# Fitting an antibody to bacterial 5-hydroxyisourate hydrolase

An arginine stands out on one strand of this site, flanked by a glutamate and a leucine, with a short helix rich in alanine nearby. The target is a bacterial 5-hydroxyisourate hydrolase, and the binder is an antibody Fv. All structures and binding effects here are computed predictions, with nothing measured.

Target: MSAITTHVLDTSRGCPASGVLVVLEVGDDGGYREVGRGTTDGDGRQKGLLPPGERPLQGRYRLTFHTGAYYAALGCESFYPTVSILFEIRDPAQHHHVPLLLSPHGYTTYRGS

Starting antibody: VH: QVQLQQSGPELVRPGVSVKISCKGSGYTSTNDAIHWVKQSHAESLEWIGVILLDDGRANYNQKFKDKATMTVDISSSTAYLELARLTSEDSAIYYCARYVLEENPQNYWGQGTLVTVSS VL: DIVMTQTPKFLLVSAGDKVTITCKASQSIYYALTWYQQKPGQSPKLLIYYAKDRAAGVPDRFTGSGYGTDFTFTISTVQAEDLAVYFCQQLYSSQYTFGGGTKVEIK

The predicted pose of the binder on its target:
């Protein structure tokens, strides 16, 4: 189980968004460096962005969701080529769940449990 | 174990239509889509379109919009490709494929259906 | 429509050589680039998805890289069974264009 997880729900279809590429990056003064990636499973979840048992360092992180490709596979027009969510890890001991509620022309994210 | 079984080869005269079937098994019904691809020769693959198995919504390559019609029989999980007003330019192998981009991405391709248009 | 320009069209190499194939997209497709292998008489087989991830069972000698418009596919040490036509395909736009293919032959 990774310290950083996500869950993508397609609210326009009322179902999980499976097959969405999610890329995790860590920030520093030189920009962002990829530290993990994966596609969402049949339940819309990505649980393996970091190796099991790996604790992230304190810092800034960016999750990028490739939502445009997801909707294109369904033949659906959408507004966002990708969705990127910047967040901060202040306590590396805590689990960080960053879900995405997605529709073709809008999204919502929050810190989940 | 997803399998895609296509109908057999077609030898037809110019001007008629042909309908190719693609029957799937061993997969879930939600979010399933069938892609159709034309191969005119070994170094030429062209995407024709995609059809959703749950409701029959389709998106076409504009090049094929007046040539191809995709349909689905939801109850039998069978997708169809109909090619209209055939010419020699339509002679090709036609594939159906299912692109699975979930956690362990895979592609499932039918065996191909050879369509030969003879004058 | 996103045009995929694949080069080269043909490679004649010896076993053990490195093979490099490129695809250039006419606009950004982010990571949405797939590489296929099609051996004679067979259906296409997925090798690389999302530009750089190997499909299950694909040997380590096959690698992909790139983001945006410029993508590279490499066979680090080519083997006789790698004789095939290789294709890229963009999966970013709903038009899902293929590259023109690269025929790899082993002498």
């Amino acid at each position: 189980m990774s310290a950083i997880t996500t869950h993508v729900l397609d609210t326009s279809r009322g179902c999980p968004a499976s097959g969405v590429l999610v890329v995790l990056e860590v920030g520093d003064d030189g920009g962002y460096r990829e530290v993990g990636r994966g596609t969402t499973d049949g339940d819309g979840r990505q649980k393996g962005l970091l190796p099991p048992g790996e604790r992230p360092l304190q810092g800034r992180y960016r999750l990028t969701f490739h939502t445009g490709a997801y909707y294109a596979a369904l033949g659906c027009e959408s507004f966002y080529p990708t969705v990127s969510i910047l967040f901060e890890i202040r306590d590396p001991a805590q689990h960080h769940h960053v879900p995405l509620l997605l529709s073709p022309h809008g999204y919502t994210t929050y810190r989940g449990s | 174990q997803v399998q895609l079984q296509q109908s057999g080869p077609e030898l037809v005269r110019p001007g008629v239509s042909v309908k190719i079937s693609c029957k799937g098994s061993g997969y879930t019904s939600t979010n399933d889509a069938i892609h159709w691809v034309k191969q005119s020769h070994a170094e030429s693959l062209e995407w024709i379109g995609v059809i959703l198995l749950d409701d029959g919504r389709a998106n076409y390559n504009q090049k094929f919009k007046d040539k191809a019609t995709m349909t689905v029989d939801i109850s039998s999980s069978t997708a169809y490709l109909e090619l209209a007003r055939l010419t020699s330019e339509d002679s090709a192998i036609y594939y159906c494929a299912r692109y699975v981009l979930e956690e362990n991405p895979q592609n499932y391709w039918g065996q191909g259906t050879l369509v030969t248009v003879s004058s | 429509d996103i045009v995929m320009t694949q080069t080269p069209k043909f490679l004649l190499v010896s076993a053990g050589d490195k093979v490099t194939i490129t695809c250039k997209a006419s606009q950004s497709i982010y990571y949405a680039l797939t590489w296929y292998q099609q051996k004679p008489g067979q259906s296409p087989k997925l090798l690389i998805y999302y530009a750089k991830d190997r499909a299950a069972g694909v040997p380590d000698r096959f690698t992909g890289s790139g983001y945006g418009t410029d993508f590279t596919f490499t066979i680090s040490t080519v083997q006789a069974e790698d004789l095939a036509v290789y294709f890229c395909q963009q999966l970013y736009s709903s038009q899902y264009t293929f590259g023109g293919g690269t025929k790899v032959e082993i002498k």

H: and L: mark the antibody's heavy and light chains, and unprefixed residues belong to the target. Numbering is sequential along each chain. Each step is compared with the parent sequence, meaning the best design so far.

## CDR-H3 and the edges of the site

Step 1 combines H:D32H, H:E102A and L:Y96F. H:Asp32 is out of contact, H:Glu102 rests on Ser18 with a backbone hydrogen bond to Thr39, and L:Tyr96 meets Ala72 and hydrogen-bonds to the Ala73 backbone. Predicted verdict: a gain, so all three carry forward. H:Ala102 keeps the backbone bond and lies against Asp41, L:Phe96 covers both alanines, and H:His32 stays clear. Removing an acid near Asp41 may help, as may a nonpolar ring on the helix.

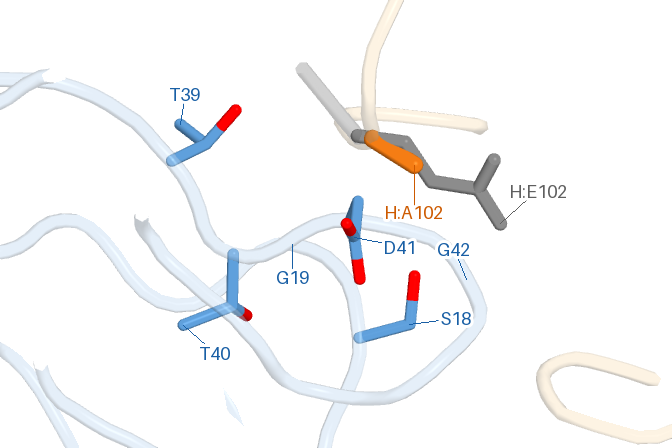
H:E102A beside Ser18, Thr39 and Asp41, with the old side chain gray, the new one orange and target residues blue. Only one of the repeated predictions is pictured each time, with dashes for its possible hydrogen bonds; the text counts only contacts that most of the models share.

Step 2 pairs H:N59L, where the asparagine grazes Gly75, with H:A102Y, at the alanine just introduced. Put simply, the pair is predicted to weaken binding. H:Leu59 meets Gly75 and H:Tyr102 spreads over Ser18, Asp41 and Gly42, but the bond to Thr39 disappears. The ring may displace the loop backbone.

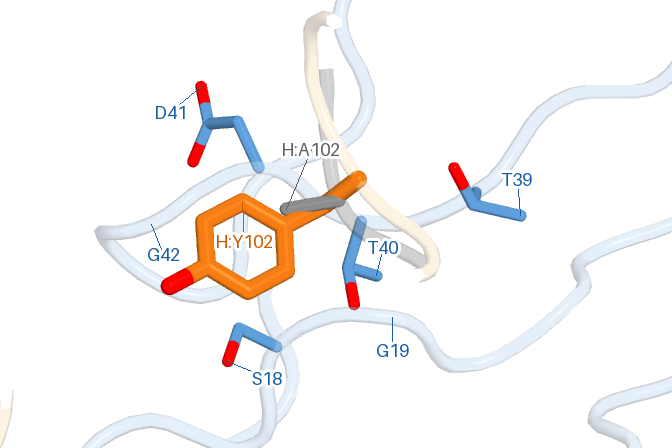
H:A102Y near Ser18, Thr39, Asp41 and Gly42.

Step 3 brings H:A33G and L:Y92T. H:Ala33 brushes Ala73, and L:Tyr92 leans on Pro81. In this variant, predicted recognition is poorer than the parent's. H:Gly33 touches nothing, L:Thr92 only skims Gly68, and H:Leu101 and H:Ala102 lose their bonds to Thr39. Threonine probably cannot replace a ring against proline, and glycine may loosen its loop.

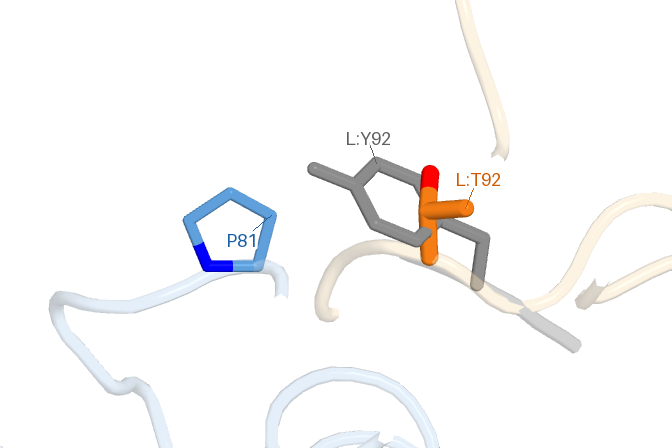
L:Y92T next to Pro81.

## The surface from Leu21 to Pro81

Step 4 makes L:Y30F and L:Y50D. L:Tyr30 covers Pro81 and Thr82, while L:Tyr50 lies over Leu21 and Thr39 and hydrogen-bonds to the Gly19 backbone. With both engineered in, the target is expected to find a far looser partner. No reliable complex emerges. Aspartate is the likelier cause, being short and charged where a ring covered leucine.

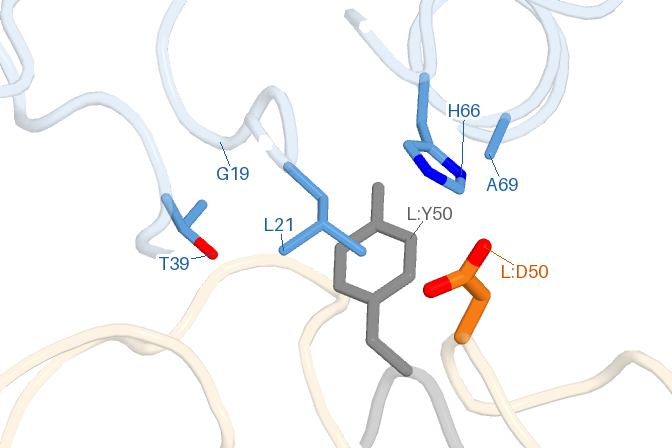
L:Y50D among Gly19, Leu21 and Thr39.

Step 5 introduces H:A33L, L:Y31W and L:A32W. H:Ala33 and L:Ala32 lightly touch Ala73 and Ala69, respectively. L:Tyr31 contacts Leu21, His66 and Arg37, hydrogen-bonding to the last. Computed verdict: a large loss. The antibody cannot be placed with confidence, and three enlargements may simply overfill the interface.

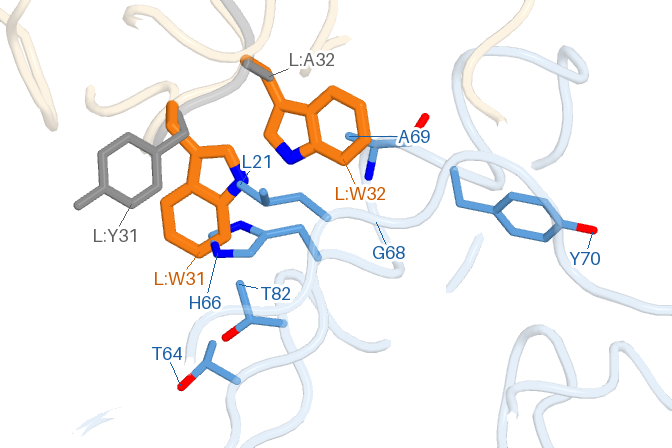
L:Y31W and L:A32W laid onto the earlier design's pose, near Leu21, His66 and Ala69.

Step 6 tries H:A33P and L:Y30L, replacing the alanine by Ala73 and the tyrosine on Pro81 and Thr82. In short, the modelled grip tightens, and this becomes the parent sequence. H:Pro33 brushes Ala73 and Leu74, and L:Leu30 keeps the Pro81 contact. CDR-H3 trades its Thr39 bonds for backbone bonds from H:Leu101 to Ser18 and H:Glu103 to Thr40, and H:Leu101 reaches Leu74. Proline may brace the neighboring loops, though either substitution could be responsible.

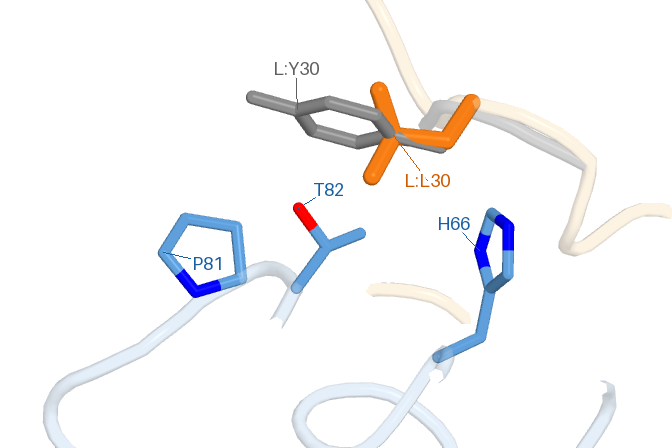
L:Y30L by His66, Pro81 and Thr82.

Step 7 tests L:L30D and L:Y92F. L:Leu30 sits on Pro81, and L:Tyr92 now only grazes Gly68, Ala72 and Pro81. Predicted recognition falls below that of the parent sequence. L:Phe92 settles on Pro81, but L:Asp30 leaves it and just reaches His66 and Thr82. A charge probably suits this patch less than leucine does.

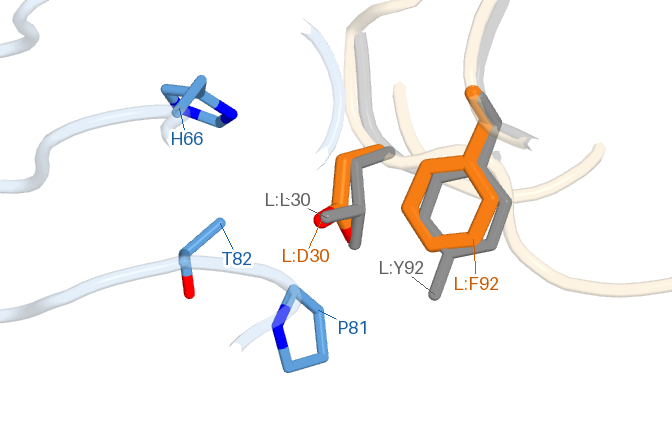
L:Y92F and L:L30D around His66, Pro81 and Thr82.

## The strands carrying Arg37 and Asp41

Step 8 combines H:N59H, H:E103G and L:S93I. H:Asn59 rests on Gly75 and L:Ser93 skims Ala72. H:Glu103 bonds backbone to backbone with Thr40 and lies against Asp41, despite their like charges. Given these substitutions, the target should meet a looser partner in the model. H:His59 gains a hydrogen bond to Gly75, but L:Ile93 loses touch, H:Gly103 drops the Thr40 bond, and the bonds to Ser18 and Gly19 go too. Glycine's flexibility may cost more than removing the charge saves.

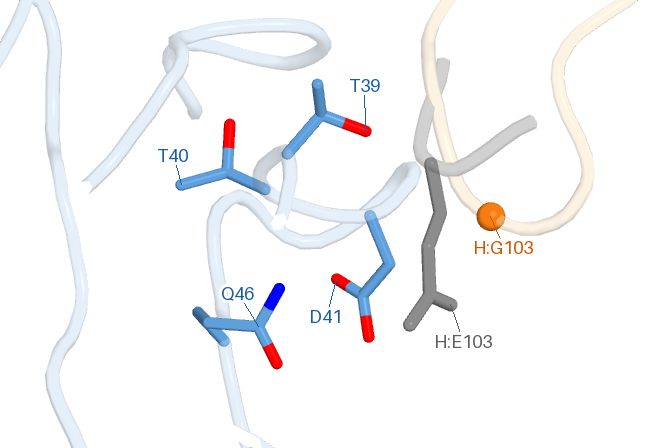
H:E103G opposite Thr39, Thr40 and Asp41.

Step 9 changes that glutamate with H:E103P and adds L:D53S, where the aspartate forms a salt bridge with Arg37. Predicted verdict: a heavy loss. H:Pro103 leaves the target, H:Leu101 releases Ser18 and Leu74, and L:Ser53 scarcely reaches Arg37. Proline has no backbone NH to donate and serine has no charge, so two anchors probably fail together.

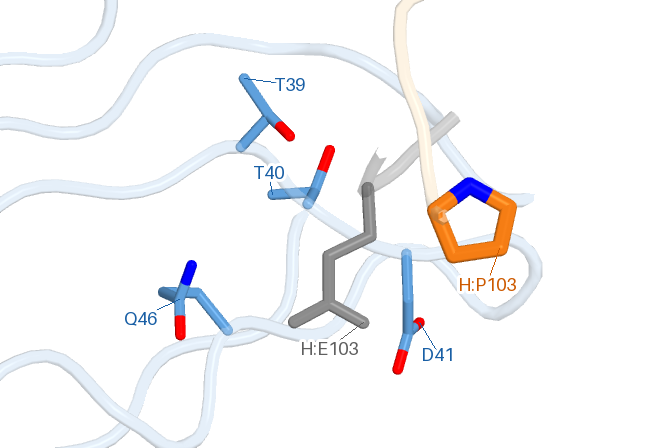
H:E103P near Thr40 and Asp41.

Step 10 pairs H:A58T, away from the target, with L:K52L. L:Lys52 forms a salt bridge with Glu34 but also presses against the positive Arg37. Put simply, predicted binding stays about the same, and the parent sequence stands. H:Thr58 makes no contact, L:Leu52 brushes Arg37, and L:Leu30 picks up His66. The lost attraction and lost repulsion may roughly cancel.

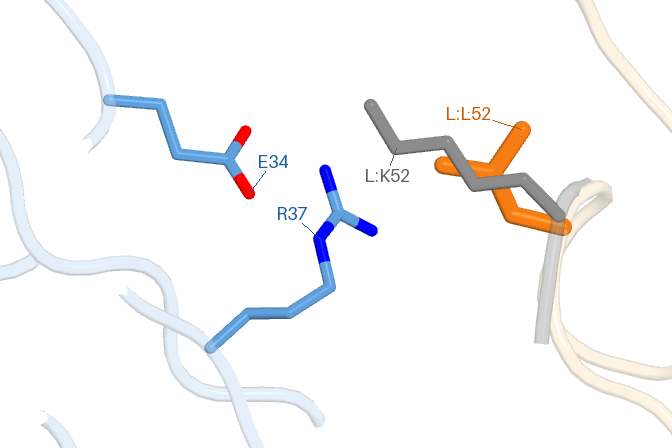
L:K52L beside Glu34 and Arg37.

Step 11 makes H:H35F and L:Y50E. H:His35 grazes Ala73, while L:Tyr50 covers Leu21 and bonds to Gly19 and, through its backbone, Arg37. This variant's computed recognition is far poorer than the parent's, and it has no dependable docking. As in step 4, an acid beside Leu21 is suspect, though H:Phe35 could contribute.

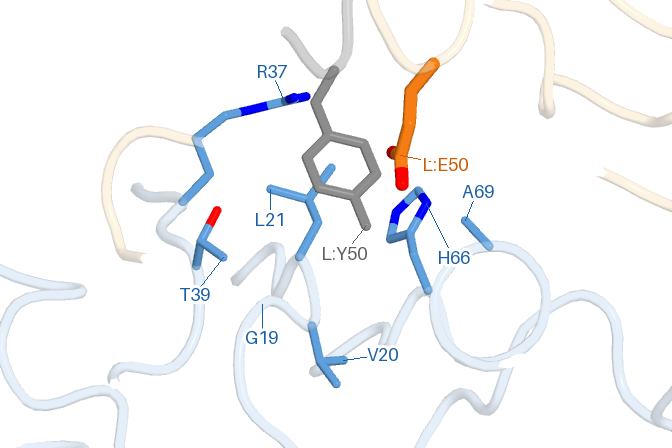
L:Y50E among Gly19, Leu21 and Arg37.

Step 12 again replaces the lysine between Glu34 and Arg37, combining L:K52L with H:I34L, which is off the interface. With these in place, the target is predicted to find a tighter partner, so both carry forward. The contacts mirror step 10, and H:Leu34 touches nothing. The difference points to H:I34L or the absence of H:A58T, but the contacts do not explain it.

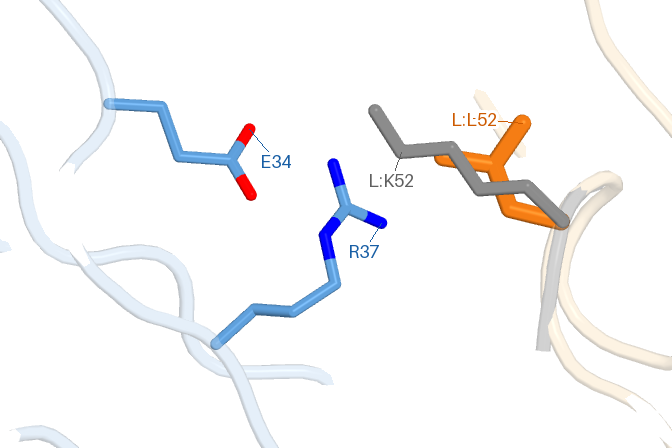
L:K52L facing Glu34 and Arg37.

## The helix and the Ser18–Gly19 segment

Step 13 brings H:R57Q, L:Y92W and L:S93R. All three old residues make glancing contacts: H:Arg57 with Leu74, L:Tyr92 with Gly68, Ala72 and Pro81, and L:Ser93 with Ala72. Modelled verdict: a loss. L:Trp92 lies on Gly68 and Pro81, L:Arg93 skims Ser78 and Pro81, and H:Gln57 loses touch. The fuller packing brings no net benefit, for no evident reason.

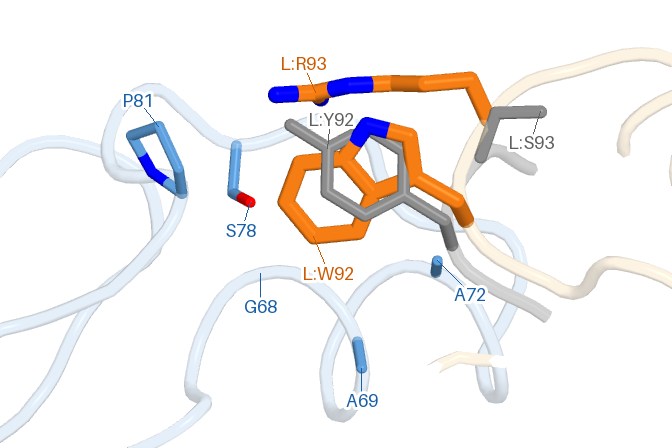
L:Y92W and L:S93R near Gly68, Ser78 and Pro81.

Step 14 tries H:P33Y and L:Y50N. H:Pro33 now sits against Leu74, and L:Tyr50 holds Gly19 and Leu21. In plain terms, predicted binding is much weaker, with no trustworthy arrangement of the complex. Asparagine is probably too short for the tyrosine's two jobs, and H:Tyr33 may crowd the helix.

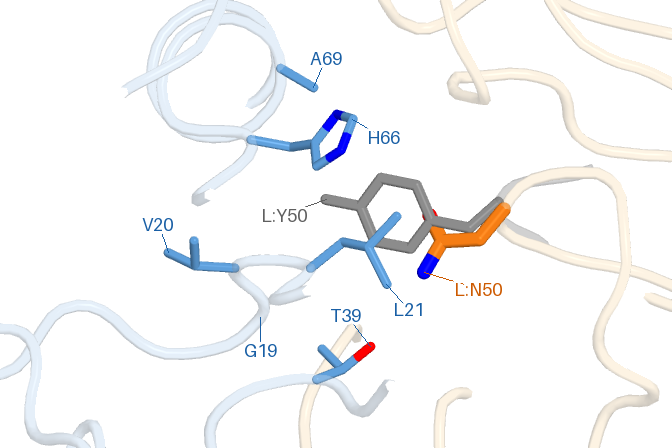
L:Y50N laid onto the earlier design's pose, near Gly19 and Leu21.

Step 15 pairs H:A58V, outside the contact area, with H:L101F. H:Leu101 touches Leu74 and bonds to Ser18 through its backbone. Expected recognition is poorer than in the parent sequence. H:Val58 stays clear, while H:Phe101 gives up both contacts to lie on Gly19 and bond to its backbone. H:Glu103 loses Thr40. The loop appears to shift, and a new salt bridge from H:Asp54 to Arg13 does not compensate.

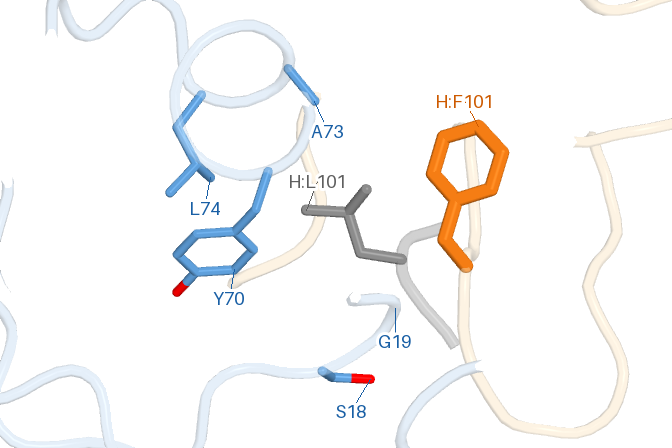
H:L101F among Ser18, Gly19 and Leu74.

Step 16 replaces the same leucine, combining H:L101F with L:S94P, where the serine brushes Ala72 and Gly75. If both go in, the model gives the target a looser partner. L:Pro94 only grazes Ala72, and H:Phe101 again trades Ser18 and Leu74 for Gly19. The ring seems unable to sit where leucine does.

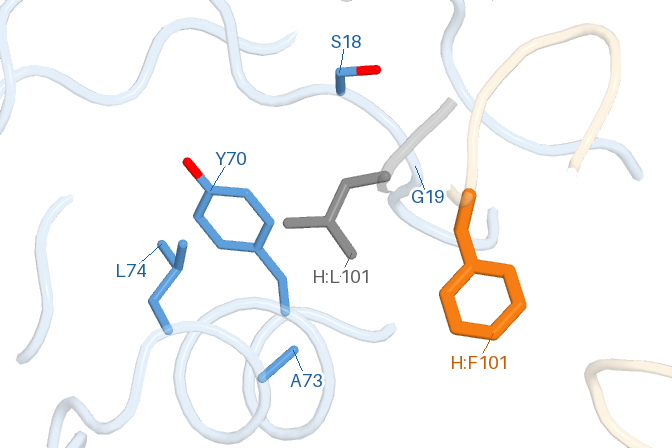
H:L101F by Ser18, Gly19 and Leu74.

Step 17 joins H:L101F, at that Ser18 and Leu74 contact, to H:S29F and H:N104G, both off the target. Predicted verdict: a loss. Those two positions remain out of contact, H:Phe101 merely skims Gly19, and H:Glu103 lets go of Thr40 and Asp41. The same result with different companions implicates the phenylalanine.

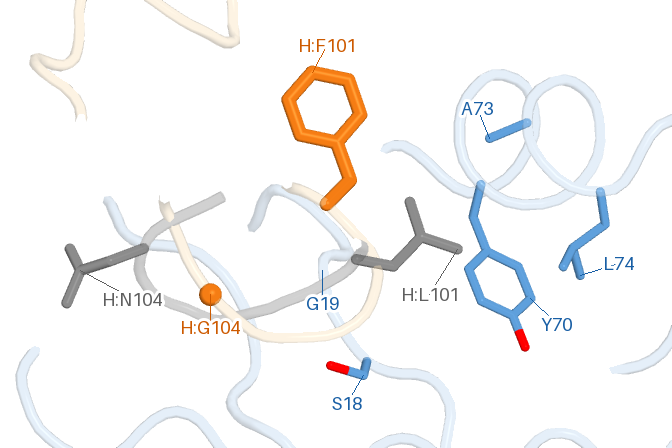
H:L101F and H:N104G near Ser18, Gly19 and Leu74.

Step 18 combines H:L101N, L:Y50M and L:S94N. The old residues contact Ser18 and Leu74, Gly19 and Leu21, and, faintly, Ala72 and Gly75, in that order. Put simply, the predicted hold is far weaker. H:Asn101 lies by Ser18 and Gly19 without the bond or the Leu74 contact, and L:Asn94 changes little. L:Met50 meets Leu21 and His66 but loses the Gly19 bond, suggesting that nonpolar bulk alone is insufficient there.

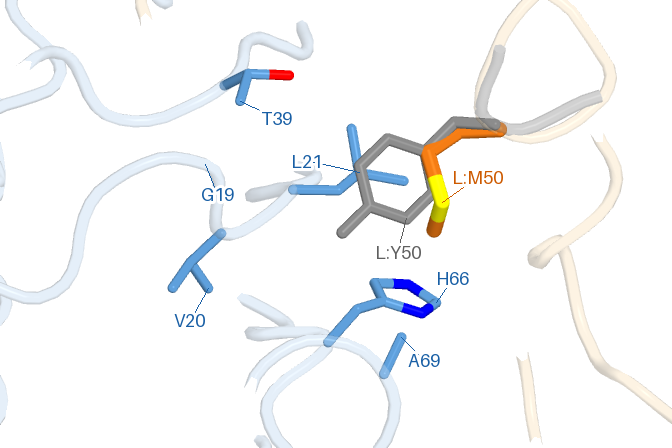
L:Y50M among Gly19, Leu21 and His66.

## What the target wants

The best design comes from step 12 and carries H:D32H, H:A33P, H:I34L, H:E102A, L:Y30L, L:K52L and L:Y96F. It is predicted to bind far better than the start, with a confidently modelled interface.

Final antibody: VH: QVQLQQSGPELVRPGVSVKISCKGSGYTSTNHPLHWVKQSHAESLEWIGVILLDDGRANYNQKFKDKATMTVDISSSTAYLELARLTSEDSAIYYCARYVLAENPQNYWGQGTLVTVSS VL: DIVMTQTPKFLLVSAGDKVTITCKASQSILYALTWYQQKPGQSPKLLIYYALDRAAGVPDRFTGSGYGTDFTFTISTVQAEDLAVYFCQQLYSSQFTFGGGTKVEIK

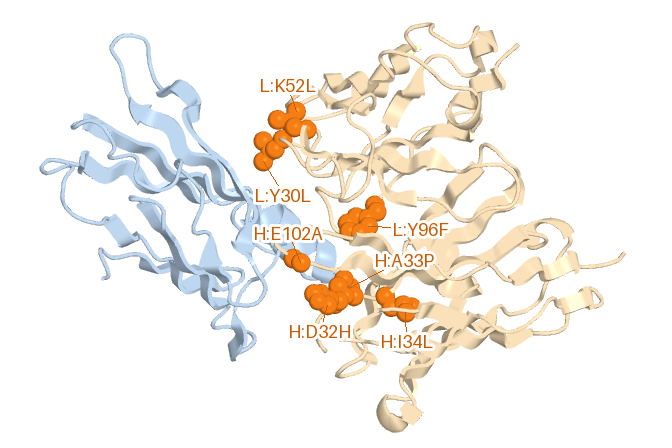
The final complex, with the target pale blue, the antibody pale orange and side chains that differ from the start as orange spheres.

The predictions favor tyrosine at L:50, covering Leu21 and bonding to Gly19. Every replacement there accompanies a large loss, though none is tested alone. They also favor keeping L:Tyr31 against Leu21, Arg37 and His66, and probably L:Asp53 near Arg37, while the salt bridge to Glu34 appears dispensable.

Around the helix and Pro81, the preferred side chains are nonpolar and closely fitted: H:Pro33, H:Leu52 and H:Leu101 at Leu74, L:Phe96 at Ala72, and L:Leu30 by His66 and Pro81. CDR-H3 does best with a small residue at H:102 and with its backbone bonded to Ser18 and Thr40. No variant replacing H:Asn59 or L:Tyr92 improves on its parent.

The models argue against acids at L:30 or L:50, rings at H:101 or H:102, bulk or glycine at H:33, and glycine or proline at H:103.